User: What chemical problem does this site on the STAS domain-containing protein from Paracoccaceae pose for a nanobody?

Reply: Its largely helical surface mixes leucines and alanines with polar and charged side chains. A binder must cover the greasy parts without stranding polar groups away from water. All structures and outcomes here are computed, with nothing measured.

User: Here are the sequences, numbered sequentially rather than by an antibody scheme.

Target: MPDTVDFDLPERVSVTGENTLLPFLRQNPDVPLDISALRLRRFDTPLVQLLLAAAADRRARGLRLRVTRLSTDQAAELAALGVTPDLLETEVQE

Starting nanobody: EVQLVESGGGLVQAGGSLRLSCVASGITVSDSVLAWYRQPPGNERDWVATIMDETTLYADSVKGRFTVSRDNAKNTLYLQMNSLEPEDTATYYCWDLENNIWGQGTLVTVSS

This is the structural model for those sequences.
């Protein structure tokens, strides 16, 4: 089984010009991913849509994508945006 | 400059079908992350579908009824809507995720 690759989301994900998450996803299509939200200030619509698409693509191929190191406030933010655990696996940092 | 122009909306009876178009300029549709949203009258915009590379995602309310596709030669994104219900009545928008650009919208009205 391939080892999980980690990616740290920046404080703000750029929606203009080059998006650091999108190039990373395209360069790592066949590996399980842990995407850390530790530094992230907020989830916005572009970021959520990228994460959902990447998670769905991996799930269809038996690979895991997990958003890790969430605060409880960030988990509530995702839930408020309609993101359920079956759409996007998450791990809240204790 | 990125522009998105939706068309194909109109009045249709429940059970009917309609295909929406989103013609893009300033981006290449095949290389972009694009989405369809809809805004029912008096309500907030709701996500409908997203396309990224070969992956398509659909809201549960439209799965099996709506299909997103691209025509690269025309640089156009499509939304094929089948088995339409009155609850599908909304203004439909296409959205370019990377540039955060919306089209002007096209109105779909589904009568019972």
């Amino acid at each position: 089984m391939p080892d999980t690759v980690d990616f740290d989301l920046p404080e703000r994900v750029s929606v203009t010009g080059e998006n650091t998450l999108l190039p990373f996803l395209r360069q790592n299509p066949d590996v399980p991913l842990d995407i850390s939200a530790l530094r992230l200030r907020r989830f916005d619509t572009p970021l959520v849509q990228l994460l959902l698409a990447a998670a769905a693509d991996r799930r269809a191929r038996g690979l895991r994508l997990r958003v890790t190191r969430l605060s409880t406030d960030q988990a509530a933010e995702l839930a408020a945006l309609g993101v359920t655990p079956d759409l996007l696996e998450t791990e809240v940092q204790e | 400059e990125v522009q998105l122009v939706e068309s194909g909306g109109g009045l249709v009876q429940a059970g009917g079908s309609l295909r929406l178009s989103c013609v893009a300029s300033g981006i290449t549709v095949s290389d972009s992350v694009l989405a369809w949203y809809r805004q029912p009258p008096g309500n907030e915009r709701d996500w409908v579908a997203t396309i990224m590379d070969e992956t398509t995602l659909y809201a549960d309310s439209v799965k099996g009824r709506f299909t997103v596709s691209r025509d690269n030669a025309k640089n156009t994104l499509y939304l094929q809507m089948n088995s339409l219900e009155p609850e599908d009545t909304a203004t439909y928008y296409c959205w370019d995720l990377e540039n955060n650009i919306w089209g002007q919208g096209t109105l779909v009205t589904v009568s019972s």

Mutations are on the binder, and the template is the best design so far. How does M52L compare with the start?

Reply: It probably underperforms it. M52, in CDR2, lies against target A53 and A54, while the leucine variant has no reliable pose. A flexible, unbranched chain may suit that flat patch better.

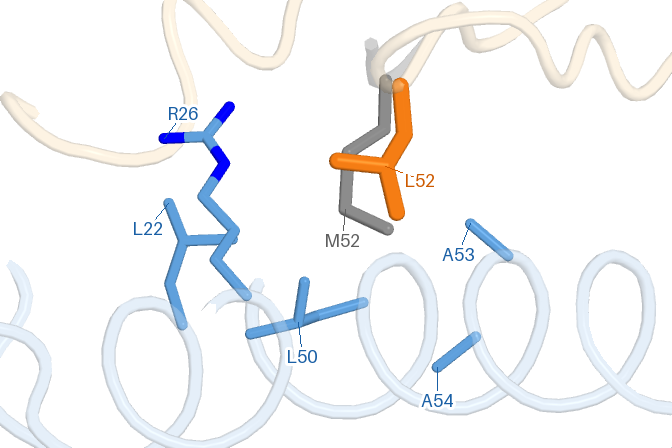
M52L near target A53 and A54, with the old side chain gray, the new orange and target residues blue. In every panel, a dashed line is a polar contact in that particular model; the text counts only contacts that most of the models share.

User: Which way does binding move with D53N and E98W?

Reply: Downward, by prediction. Binder D53 forms a salt bridge with target R26, and E98, in CDR3, touches target L22. Both acids go and no dependable pose emerges, so neither can be singled out.

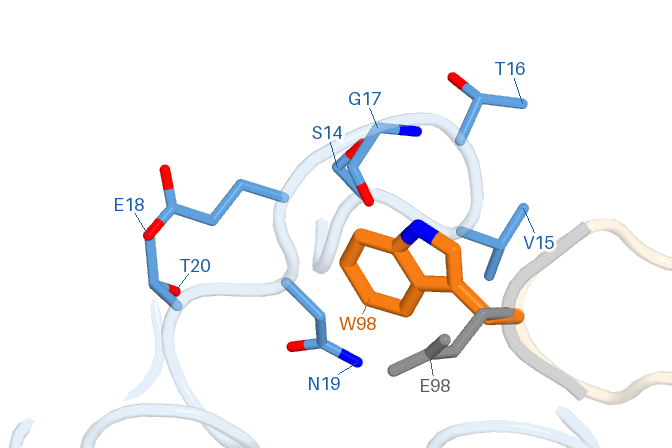
E98W near target V15 and N19, with the variant overlaid on the earlier pose.

User: Consider T55N with E98W. Does it raise, lower or preserve binding?

Reply: It is predicted to lower it. T55, in CDR2, rests on target A53 and D57 and hydrogen-bonds to the latter. Asparagine is polar too but differently shaped; the pair's placement is uncertain.

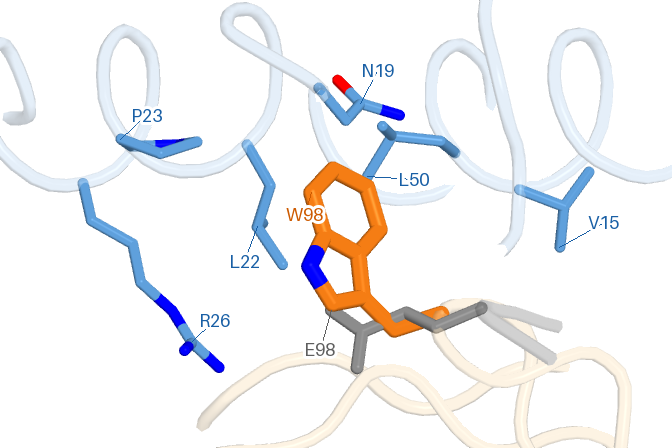
E98W near target L22 and R26.

User: What do L57I and L97Q do to binding?

Reply: They are expected to weaken it. Binder L57 covers target L52 and A53, and L97 covers target P46 and L50. Glutamine may be too polar there, but no trustworthy pose supports that inference.

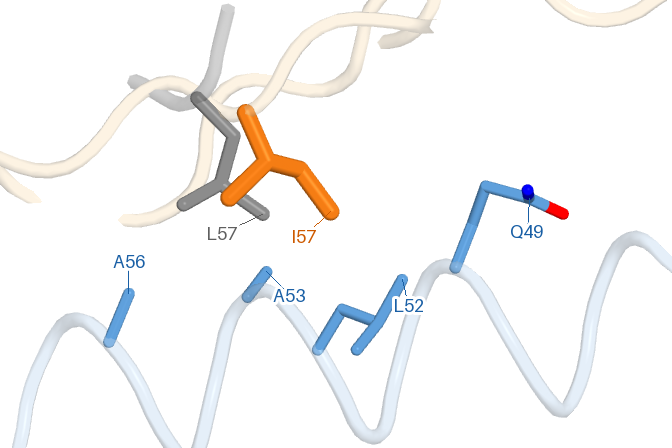
L57I near target L52 and A53.

User: Do L57I, E98W and N99E make a better binder?

Reply: No, a worse one, as modelled. Besides altering contacts with target L52, A53 and L22, they put a charge at binder 99, which only grazed target V15. The pose is too uncertain to apportion blame.

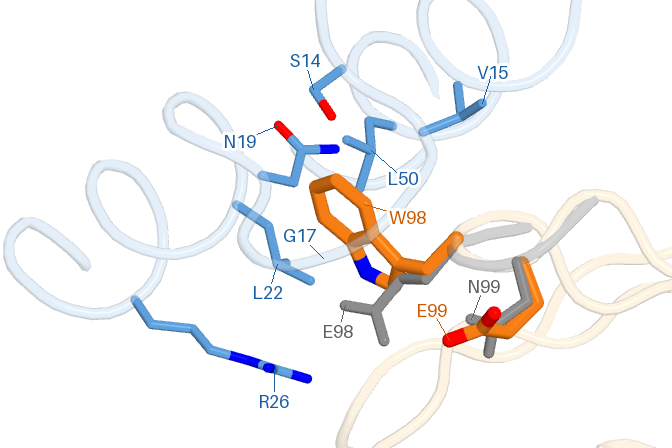
E98W and N99E near target V15 and L22, overlaid on the earlier pose.

User: How would you characterise T50G?

Reply: Predicted binding is impaired. Binder T50 hydrogen-bonds to target Q49. Glycine removes the hydroxyl and may loosen the backbone, and the variant finds no convincing pose.

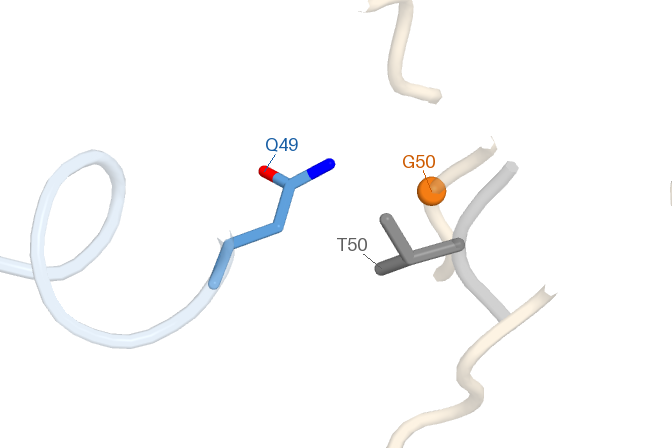
T50G near target Q49.

User: How do S30R, D53N and L57I compare with the template?

Reply: They probably outperform it, and all three carry forward. Binder 53 trades its salt bridge with target R26 for a hydrogen bond to target D57, a more suitable neighbour for an amide than an acid. I57 keeps target L52 and A53, position 30 has no lasting contact before or after, and binder L97 leaves target P46. No single mutation can take the credit.

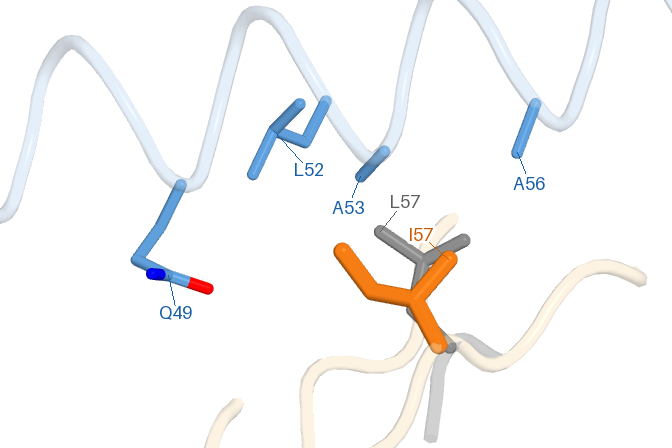
L57I near target Q49, L52 and A53.

User: Where does V33Y take binding?

Reply: Sharply upward in the prediction, giving a new template. In CDR1, valine touched target L22, while tyrosine also reaches R26. That reach seems to outweigh contacts lost elsewhere with target T45, L50 and V15.

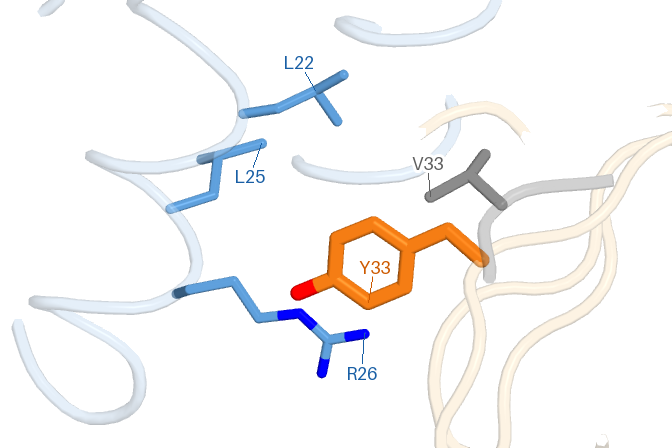
V33Y near target L22, L25 and R26.

User: Does E98W alone raise, lower or preserve binding?

Reply: It lowers predicted binding greatly. E98 touches target L22 and, in this template, forms a salt bridge with R26. Tryptophan instead lands on target L25, A54 and D57 as the pose shifts. Binder Y33 loses L22 and R26, and binder D31 loses its backbone hydrogen bond to R26. The new contacts apparently cannot compensate.

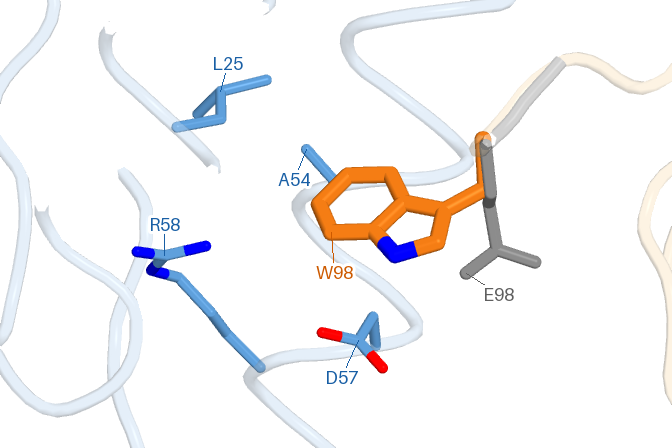
E98W near target L25, A54 and D57, with the old binder overlaid on the new pose.

User: What is the effect of S32V with M52L?

Reply: A large predicted drop. Binder 32 only brushes target R26 either way, while position 52 leaves target A53 and A54 for D57. Losing the alanine patch is the likelier cause, since M52L also fared poorly alone.

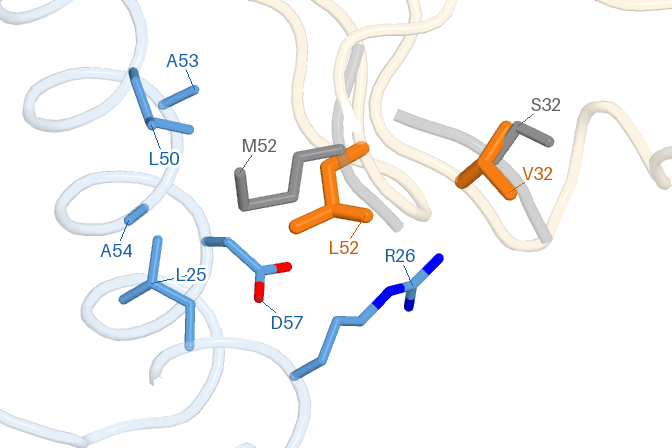
M52L and S32V near target R26, A53, A54 and D57.

User: Do Y33L and E98W make a better binder?

Reply: Yes, by prediction, and both join the template. L33 gives up tyrosine's packing and only skims target L22 and L50. W98 replaces the salt bridge with a broad face against target L22, L25 and R26. Binder L97 gains L22, though D31 loses its bond to R26. Since W98 fared badly beside Y33, the two rings plausibly compete for one patch.

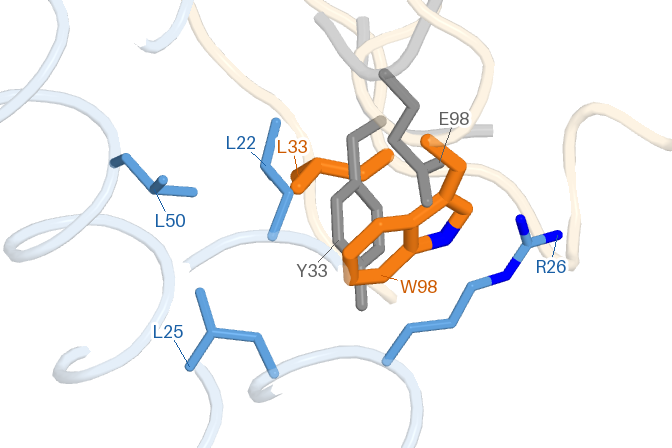
E98W and Y33L near target L22, L25, R26 and L50.

User: What is the outcome of I57E with W98I?

Reply: Severely impaired binding is predicted, with no credible pose. Binder I57 sat against target Q49, L52 and A53, a mostly nonpolar setting for a charge. Isoleucine at 98 offers target L22, L25 and R26 less surface. Either could matter.

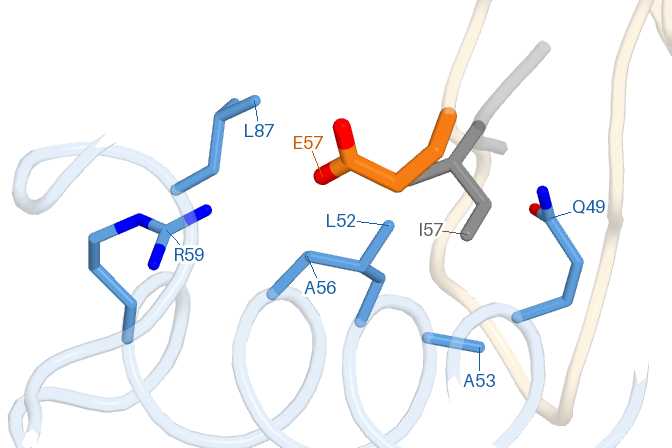
I57E near target Q49, L52 and A53.

User: How do N53D, I57T and W98E compare with the template?

Reply: They probably fall far short, and the docking is unresolved. Binder D53 could repel target D57, threonine offers target L52 less nonpolar surface, and position 98 loses its ring. Both acids were in the start, but with different neighbours.

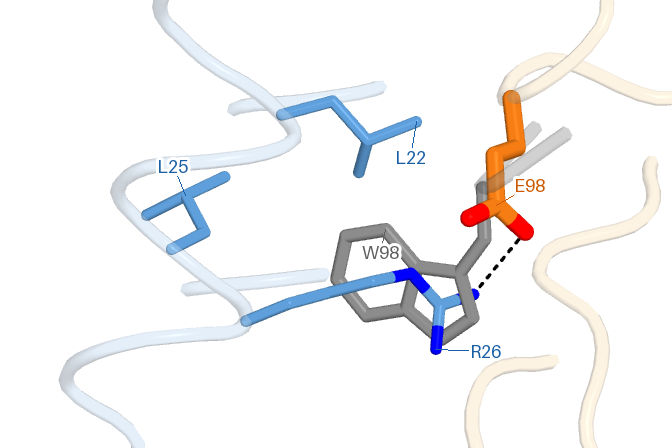
W98E near target L22, L25 and R26.

User: Which direction does binding move with T55Y?

Reply: Steeply downward, as computed. Binder T55 now nestles against target A56 and D57. Tyrosine yields no settled pose, perhaps because this spot is too tight for a ring.

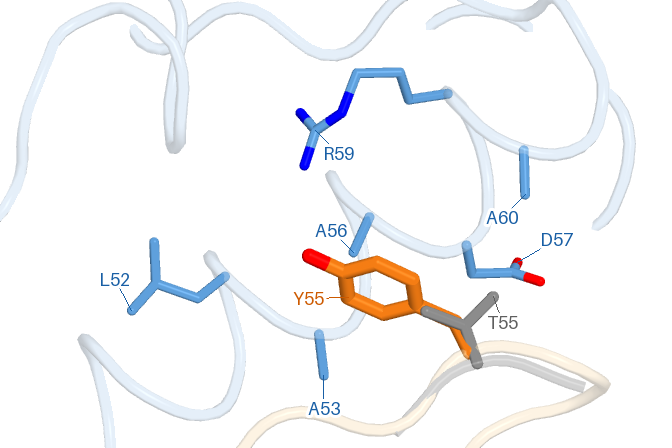
T55Y near target A56 and D57, overlaid on the earlier pose.

User: Consider M52G, L97F and W98Y. What happens to binding?

Reply: It is expected to fall a long way. Glycine removes the side chain covering target A53, A54 and D57, while both CDR3 contacts with target L22 change shape. Without a reliable pose, their effects cannot be separated.

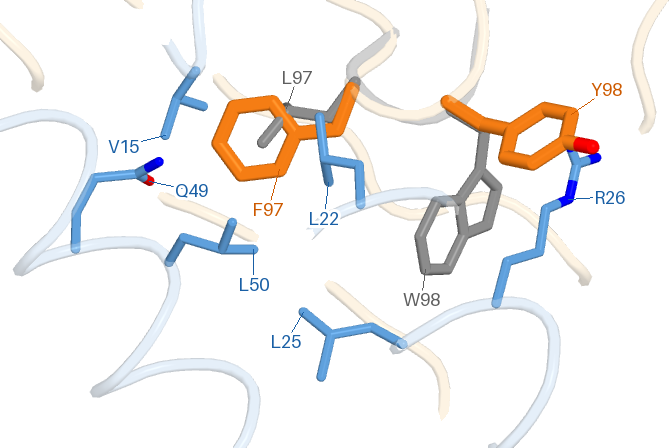
L97F and W98Y near target L22, L25 and R26, overlaid on the earlier pose.

User: Does T50L raise, lower or preserve binding?

Reply: It lowers modelled binding markedly. Leucine keeps target A53 and adds target L50, but loses the hydrogen bond to Q49. With glycine also unfavorable, the hydroxyl appears more valuable than extra packing.

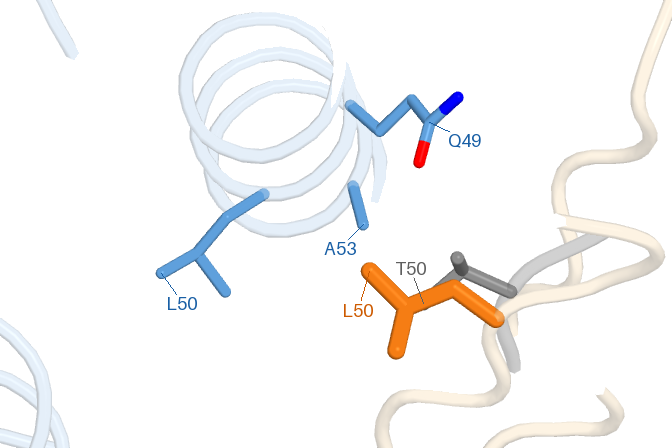
T50L near target Q49, L50 and A53.

User: Do L33N and T55H make a better binder?

Reply: No, a far worse one by prediction, with no clear placement. Asparagine brings polarity near target L22 and L50, and histidine puts a ring by target A56 and D57. The latter echoes T55Y, but neither mutation is isolated.

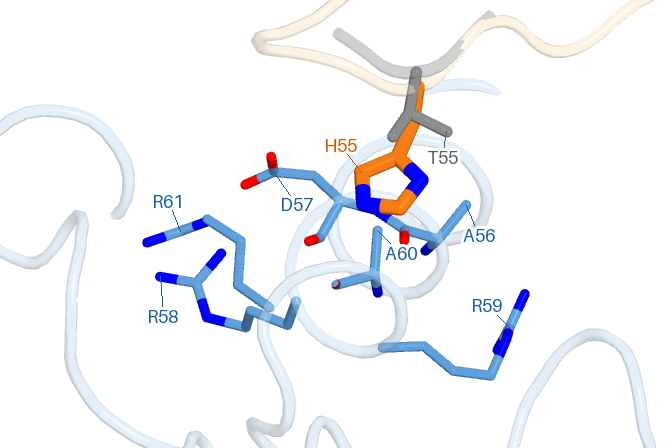
T55H near target A56 and D57, overlaid on the earlier pose.

User: Which design is best overall?

Reply: The one carrying S30R, V33L, D53N, L57I and E98W. It is predicted to bind far better than the start, with a confidently modelled interface.

Final nanobody: EVQLVESGGGLVQAGGSLRLSCVASGITVRDSLLAWYRQPPGNERDWVATIMNETTIYADSVKGRFTVSRDNAKNTLYLQMNSLEPEDTATYYCWDLWNNIWGQGTLVTVSS

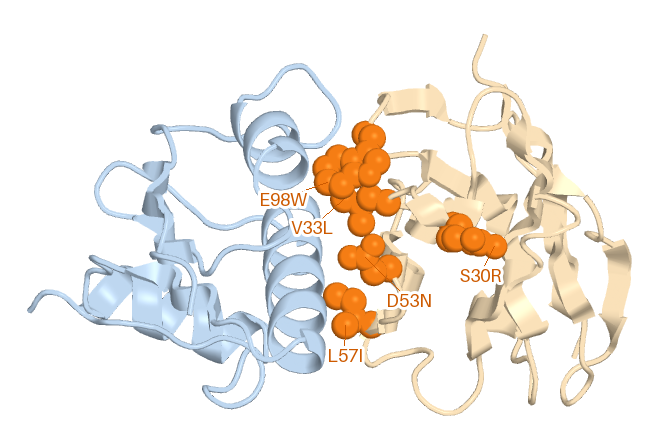
The final complex, target pale blue and binder pale orange, with side chains that differ from the start as orange spheres.

User: What does this target want from a binder?

Reply: The predictions favor polar anchors amid close packing. Target Q49 takes hydrogen bonds from binder T50 and framework W47. Along the same helix, flexible M52 covers target A53 and A54, nonpolar I57 covers L52, compact T55 meets A56, and neutral N53 bonds to D57. The choices at 53 and 57 are less certain, as they never changed alone.

In CDR3, binder W95 rests on target V15 and T16, N100 bonds to the T16 backbone, and L97 meets L22. The target's L22, L25 and R26 patch favors one large aromatic, either Y33 or, better, W98 with leucine at 33.

The predictions argue against pairing Y33 with W98, removing the hydroxyl at 50, replacing methionine at 52 or putting a ring at 55. More tentatively, they disfavor polar residues at 57.